The target is a bacterial class I SAM-dependent methyltransferase.

Target sequence: MSVIFDLQRMPLPDQSIDMVICNHVLEHVEDDRIAMAEILRVLKPGAAALLQAPIAAHEAETIEDPSVTDPAEREQRFGQDDHVRLYGQDYASRLRNAGFDLDCVKWTEQPELFGGAPERYGLNPEEILFLGKKPREAV

Starting nanobody, numbered sequentially along the chain: QVQLVESGGGLVQVGGSLRLSCVVSGSIPRGYDMGWYRQAPGKRREMVADIYDRGDTLYAGSVKGRFTISRDNAKKTSYLQMNNVKPEDTGVYYCRLDDGKLYWGQGTQVTVSS

Co-folded model of the target and the binder:
Amino acid sequence: MSVIFDLQRMPLPDQSIDMVICNHVLEHVEDDRIAMAEILRVLKPGAAALLQAPIAAHEAETIEDPSVTDPAEREQRFGQDDHVRLYGQDYASRLRNAGFDLDCVKWTEQPELFGGAPERYGLNPEEILFLGKKPREAV
Amino acid sequence: QVQLVESGGGLVQVGGSLRLSCVVSGSIPRGYDMGWYRQAPGKRREMVADIYDRGDTLYAGSVKGRFTISRDNAKKTSYLQMNNVKPEDTGVYYCRLDDGKLYWGQGTQVTVSS
């Protein structure tokens, strides 16, 4: 049985989840700040989320406009016809503003989280992982 | 008010070295990341190197092995050591600070002569 969640309103208790994997999702979500707040809500204090997203190397700041609904305009502005934003080099800032205690680390420094080759999870072994932890004091 | 002041730019010969500095003025009460970005004439600004709050670094592929980013938290300064420079390294280099809000320096020109 599968359950479809609205990432902006997950039917999960506060502080109930040991880890969230949210890779390549936030660029589709209409309001990523609401989604990040929901991820933080469901995480136990000190628990982590993996928050990878496509990041445009040439964009200093994220480009987003959820009011754009035309698929051709979305592809032109965001790089894919179902994206509502193109994250820029401010992605870490957006995660920290949402309240994550963010670790930006390479996979080779976190073998216990993956247990294997990052390619199996769609990760480049050379890329920086965006590991967002729920602060223990913020609760 | 947080301000970033870059220094150390200038003219350097192909194969030479140059060290850029970025001094942070103002109070930052929380952890922050720093980085160096560059913009060549007619091109978009691109990441050169980032150094995260906890010390991990990331480099653009075109500079990996030649450039080294470092930071001195006591002096609130980041450094970009540029070794074995190439003509394509020419551009305006910008310091970036991210403490949840993005701050940019005014930029310092690096010109590689060949």

All structures and binding effects described here are inferred by computation, and none has been measured.

## D56V

The D56V mutant, altered in CDR2, is predicted to bind far more tightly and becomes the running best. The starting nanobody has no reliable modelled pose, whereas V56 packs against target K106. A small hydrophobic side chain may suit the lysine's hydrocarbon stem, though there are no earlier contacts to compare.

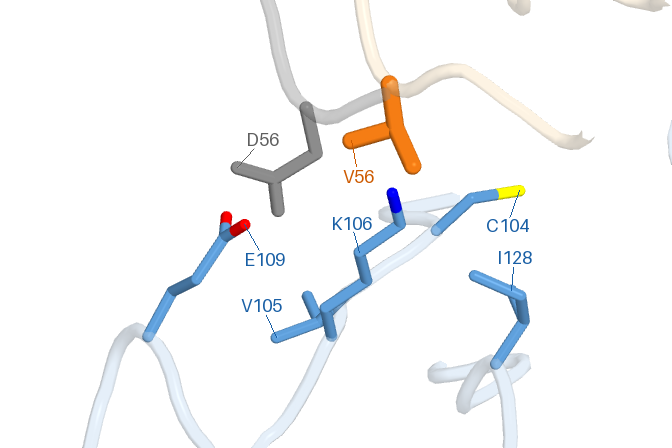
D56V near target C104, K106 and I128, with the old side chain gray, the new one orange and target residues blue. Dashes in these pictures mark polar contacts in a single prediction; the description keeps to bonds found in a majority of the models.

## D33L

In CDR1, D33L is expected to hurt badly. D33 forms a salt bridge with R96 on a target helix. Leucine removes the negative charge, which probably explains why the mutant finds no convincing placement.

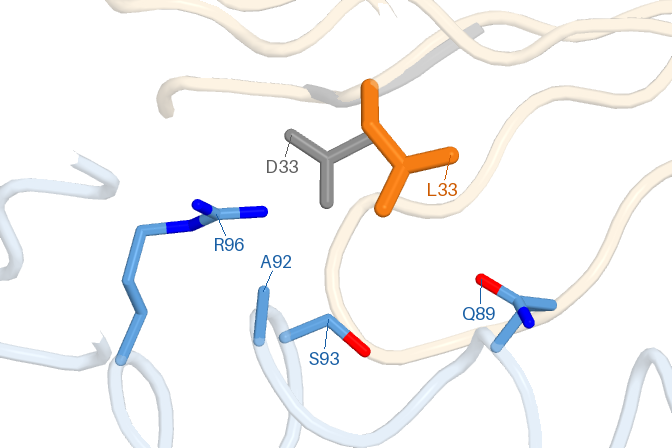
D33L, overlaid on the earlier pose, near target A92, S93 and R96.

## D53N

The CDR2 mutant D53N ranks far lower. D53 also pairs with target R96, and with asparagine the pose becomes uncertain. The amide is similar in shape but neutral, so the charge seems to be what matters.

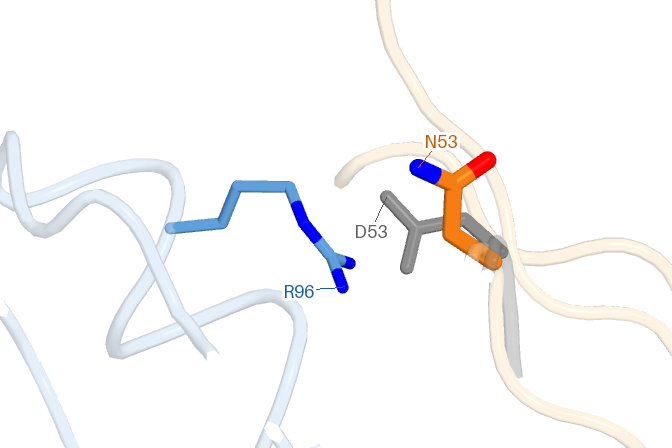
D53N beside target R96.

## L102W

With L102W in CDR3, predicted binding is greatly reduced. The binder's L102 rests against A60 and E61 in a target loop. Tryptophan may be too bulky here, and no dependable pose emerges.

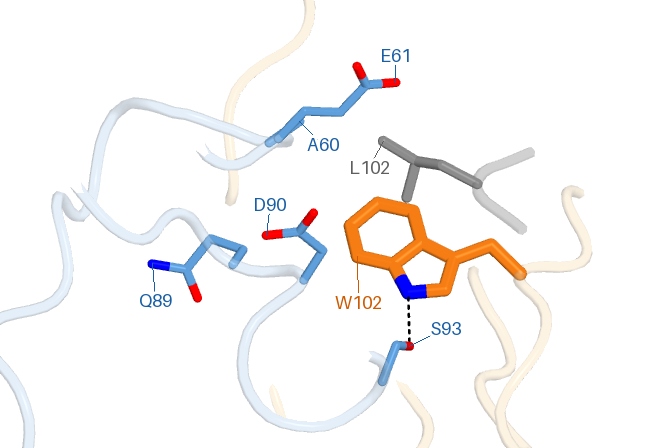
L102W near target A60, E61 and D90.

## D98N

D98N, also in CDR3, is predicted to weaken binding sharply. D98 hydrogen bonds to target S93, while the mutant cannot be placed reliably. Asparagine can form hydrogen bonds too, so aspartate's stronger acceptor character or its charge may be important.

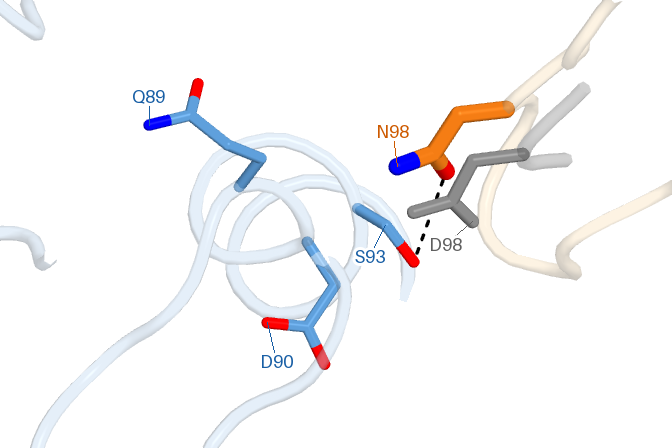
D98N near target Q89, D90 and S93.

## D33Y

The D33Y mutant ranks far below the running best. Tyrosine packs against target A92 and R96 but gives up the salt bridge. Elsewhere, the binder's G31 backbone bonds to target R96, and the binder's own R96 bonds to the target Q89 backbone. Binder R54 trades its hydrogen bond to the target L102 backbone for a salt bridge with D103. As with leucine, the missing charge is the likely problem.

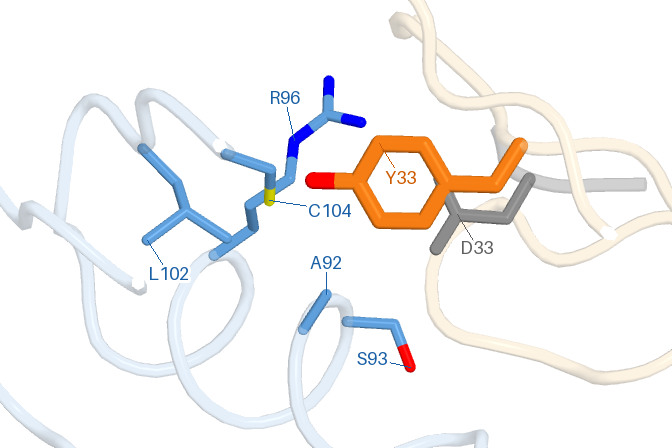
D33Y near target A92, R96 and C104.

## T57W

In CDR2, T57W is expected to hurt considerably. T57 hydrogen bonds through its backbone to target K106, and the mutant has no trustworthy pose. Tryptophan has the same backbone atoms, but its large rings may keep them from approaching the lysine.

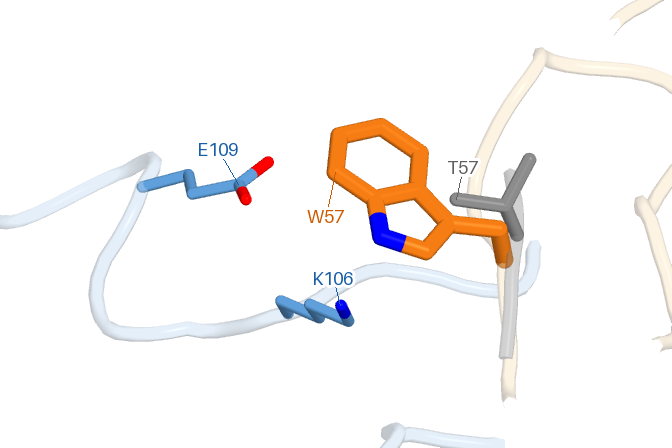
T57W near target K106 and E109.

## L102V

Predicted binding is reduced by L102V. The shorter valine still touches target E61 but no longer reaches A60. Binder R96 gains hydrogen bonds to the target A60 and Q89 backbones and packs on Q89. However, D53 loses its salt bridge to target R96, and R54 its bond to the target L102 backbone, suggesting that a small CDR3 change can shift the whole interface.

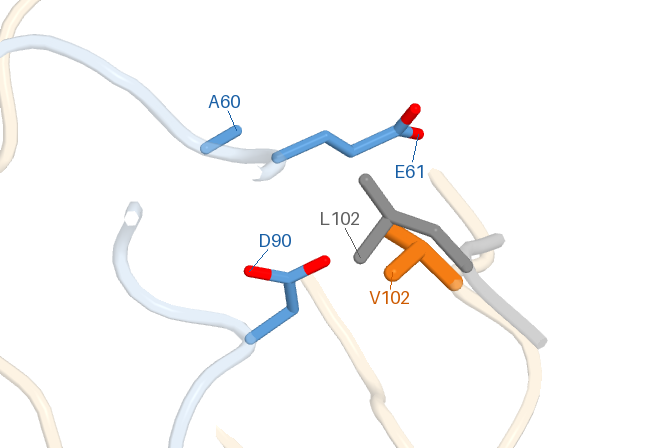
L102V near target A60, E61 and D90.

## L102F

The L102F mutant is predicted to bind much more weakly. Phenylalanine packs against target E61 and D90, leaving A60. Binder R54 gains a salt bridge to D103 and D98 packs on S93, but the same CDR2 bonds disappear as with valine. Since smaller and larger residues both fare worse, leucine's particular shape appears to fit this spot.

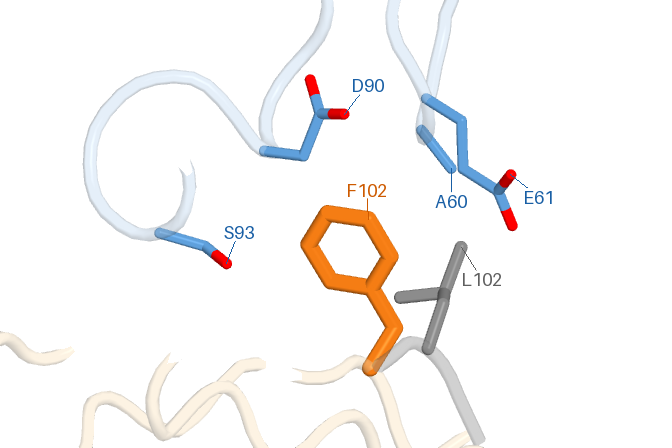
L102F near target A60, E61 and D90.

## Y52F

Y52F, in CDR2, ranks lower. Y52 lies against a hydrophobic patch formed by target A92, C104 and F130, whereas phenylalanine touches only C104. The hydroxyl may extend the side chain's reach or help position the ring.

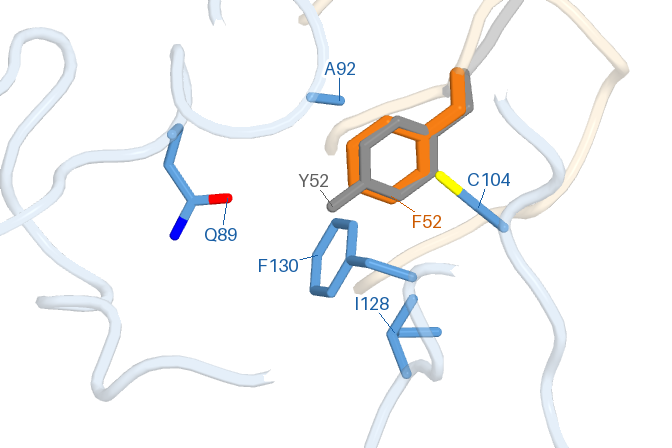
Y52F near target A92, C104 and F130.

## R96Y

In the binder's CDR3, R96Y is expected to hurt a great deal. This arginine only grazes target A60 and Q89, yet with tyrosine there is no credible pose. Such light contacts do not explain so large an effect.

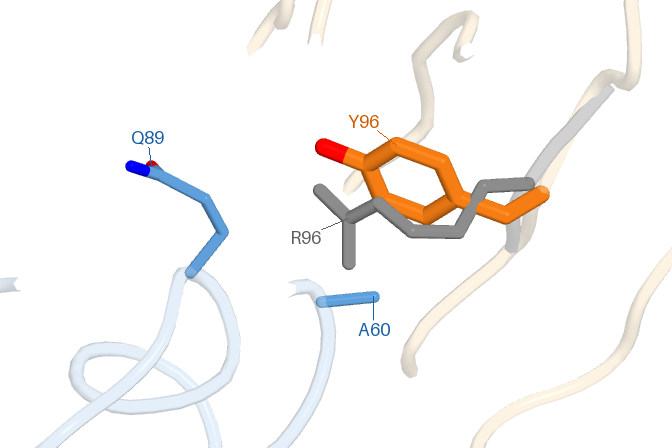
Binder R96Y, overlaid on the earlier pose, near target A60 and Q89.

## R96A

The binder mutant R96A also ranks far lower. Alanine removes most of the side chain near target A60 and Q89, and the placement is again uncertain. Tyrosine's bulk therefore seems an incomplete explanation: arginine itself may supply something useful.

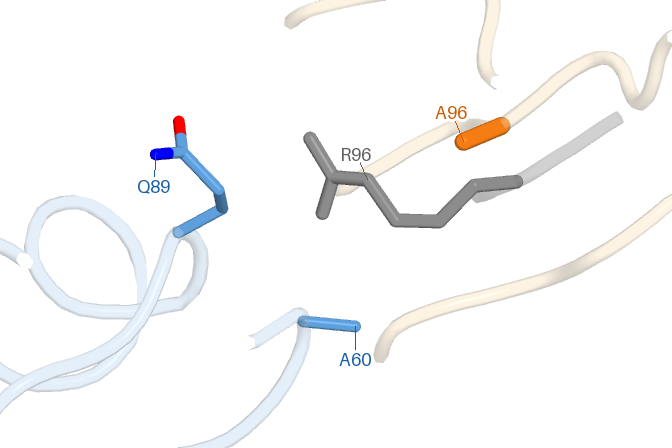
Binder R96A near target A60 and Q89.

## R54K

R54K, in CDR2, improves predicted binding and joins D56V in the running best. Arginine forms a salt bridge with target D101 and a hydrogen bond to the target L102 backbone. Lysine keeps both and also pairs with D103, perhaps because its compact charged tip fits between the aspartates of this strand. In addition, the backbone of framework M47 bonds to target H58, and D53 packs against target R96.

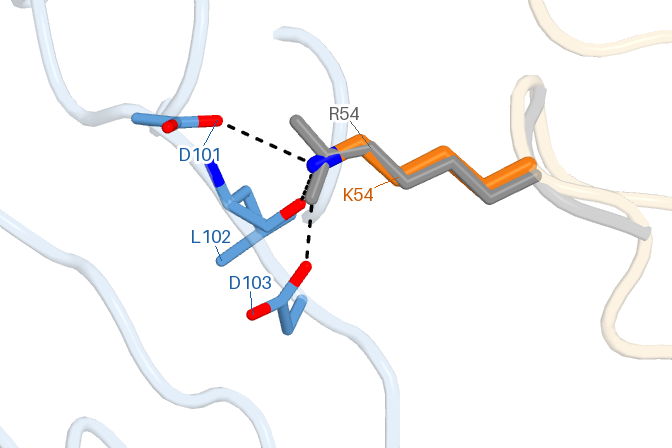
R54K beside target D101, L102 and D103.

## R96L

With R96L in the binder, predicted binding is sharply reduced. Leucine replaces the arginine that brushes target A60 and Q89, and no reliable pose remains. Aromatic, small and aliphatic replacements all fare poorly, pointing to a need for arginine's charge or long hydrogen-bonding reach.

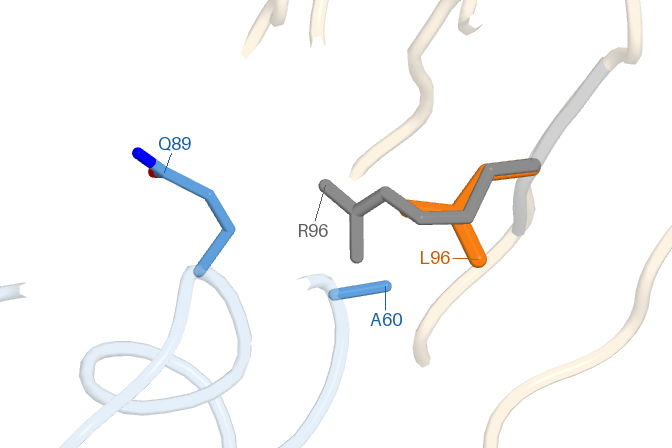
Binder R96L, overlaid on the earlier pose, near target A60 and Q89.

## G100E

The CDR3 mutant G100E is predicted to bind far more weakly. Glycine makes only glancing contact with target S93 and N97. Glutamate packs against target R96 without forming a salt bridge, while binder L58 gains packing on I128 and D98 on S93. Meanwhile the framework pulls away: Y37 loses target A60, and E46 and M47 lose H58. A side chain here may tilt the nanobody or reshape its loop.

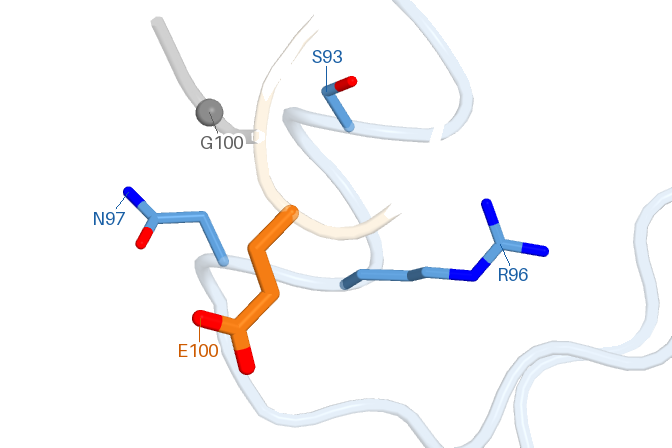
G100E near target S93, R96 and N97.

## D50N

D50N, in CDR2, is expected to help and is carried into the running best. Both aspartate and asparagine only skim target Q89. The difference appears at binder R96, which now hydrogen bonds to the target A60 and Q89 backbones and packs on Q89. Removing a nearby negative charge may free this arginine to face the target.

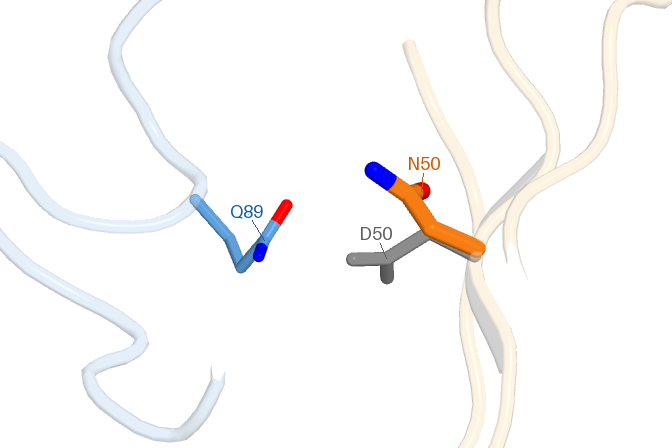
D50N beside target Q89.

## Y52R

The Y52R mutant ranks far lower. Arginine hydrogen bonds to the side chain and backbone of target Q89 and still packs on A92, but it leaves C104 and F130. Binder R96 loses its bond to the Q89 backbone, and binder L102 loses its packing on A60. The new polar contacts apparently cannot make up for uncovering the hydrophobic patch.

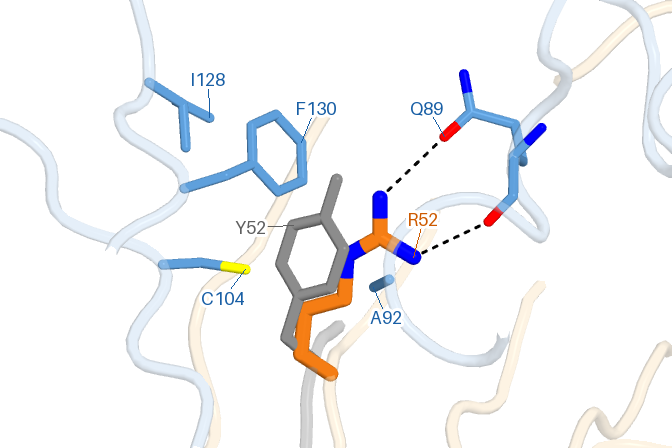
Y52R near target Q89, A92, C104 and F130.

## D98Y

Predicted binding is reduced with D98Y. Tyrosine replaces the hydrogen bond to target S93 with packing on Q89, D90 and S93, and the binder's G100 backbone bonds to S93 instead. Binder R96 loses its bonds to the A60 and Q89 backbones and its packing on Q89, possibly because the ring crowds it. Here, as with asparagine, aspartate is preferred.

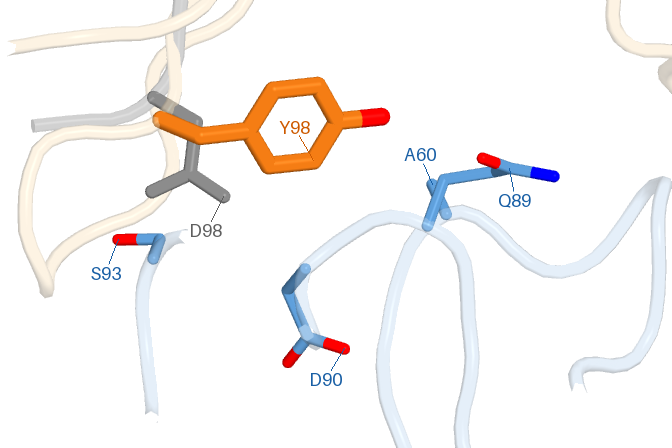
D98Y near target Q89, D90 and S93.

## The resulting design

The best design overall is D50N/R54K/D56V. It ranks far above the starting nanobody, and its predicted interface is moderately confident.

Final sequence: QVQLVESGGGLVQVGGSLRLSCVVSGSIPRGYDMGWYRQAPGKRREMVANIYDKGVTLYAGSVKGRFTISRDNAKKTSYLQMNNVKPEDTGVYYCRLDDGKLYWGQGTQVTVSS

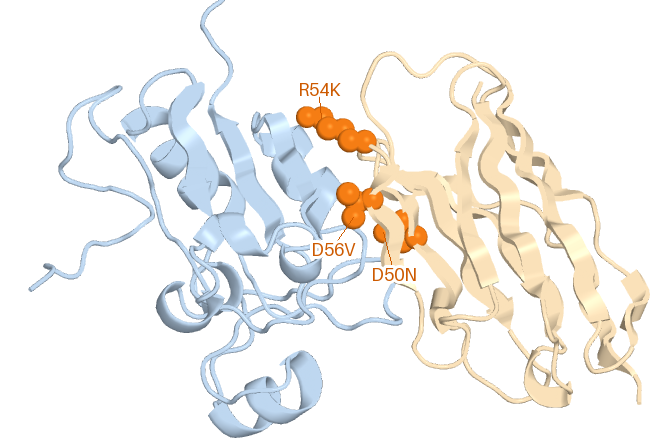
The final complex, with the target pale blue, the binder pale orange and side chains that differ from the start as orange spheres.

## What the target wants

The predictions favor matched charges. Binder D33 and D53 pair with target R96, and every neutral replacement tried ranks far lower. Target D101 and D103 suit a positive residue at binder position 54, with lysine preferred to arginine.

They also favor closely fitted packing: binder Y52 on target A92, C104 and F130, V56 on C104 and K106, and L102 on A60 and E61. The framework supports this, with Y37 and W104 against target A60, and E46 and M47 at H58.

The modelled hydrogen bonds call for binder T57 at target K106, D98 at S93, and R96 at the A60 and Q89 backbones, apparently helped by a neutral asparagine at position 50.

The predictions argue against aromatic bulk at binder positions 57, 98 and 102, shortening L102, glutamate at 100, and replacing Y52 or R96. New contacts tend not to pay when they cost existing ones, and residues with little direct contact, such as those at 50 and 100, can still shape the predicted interface.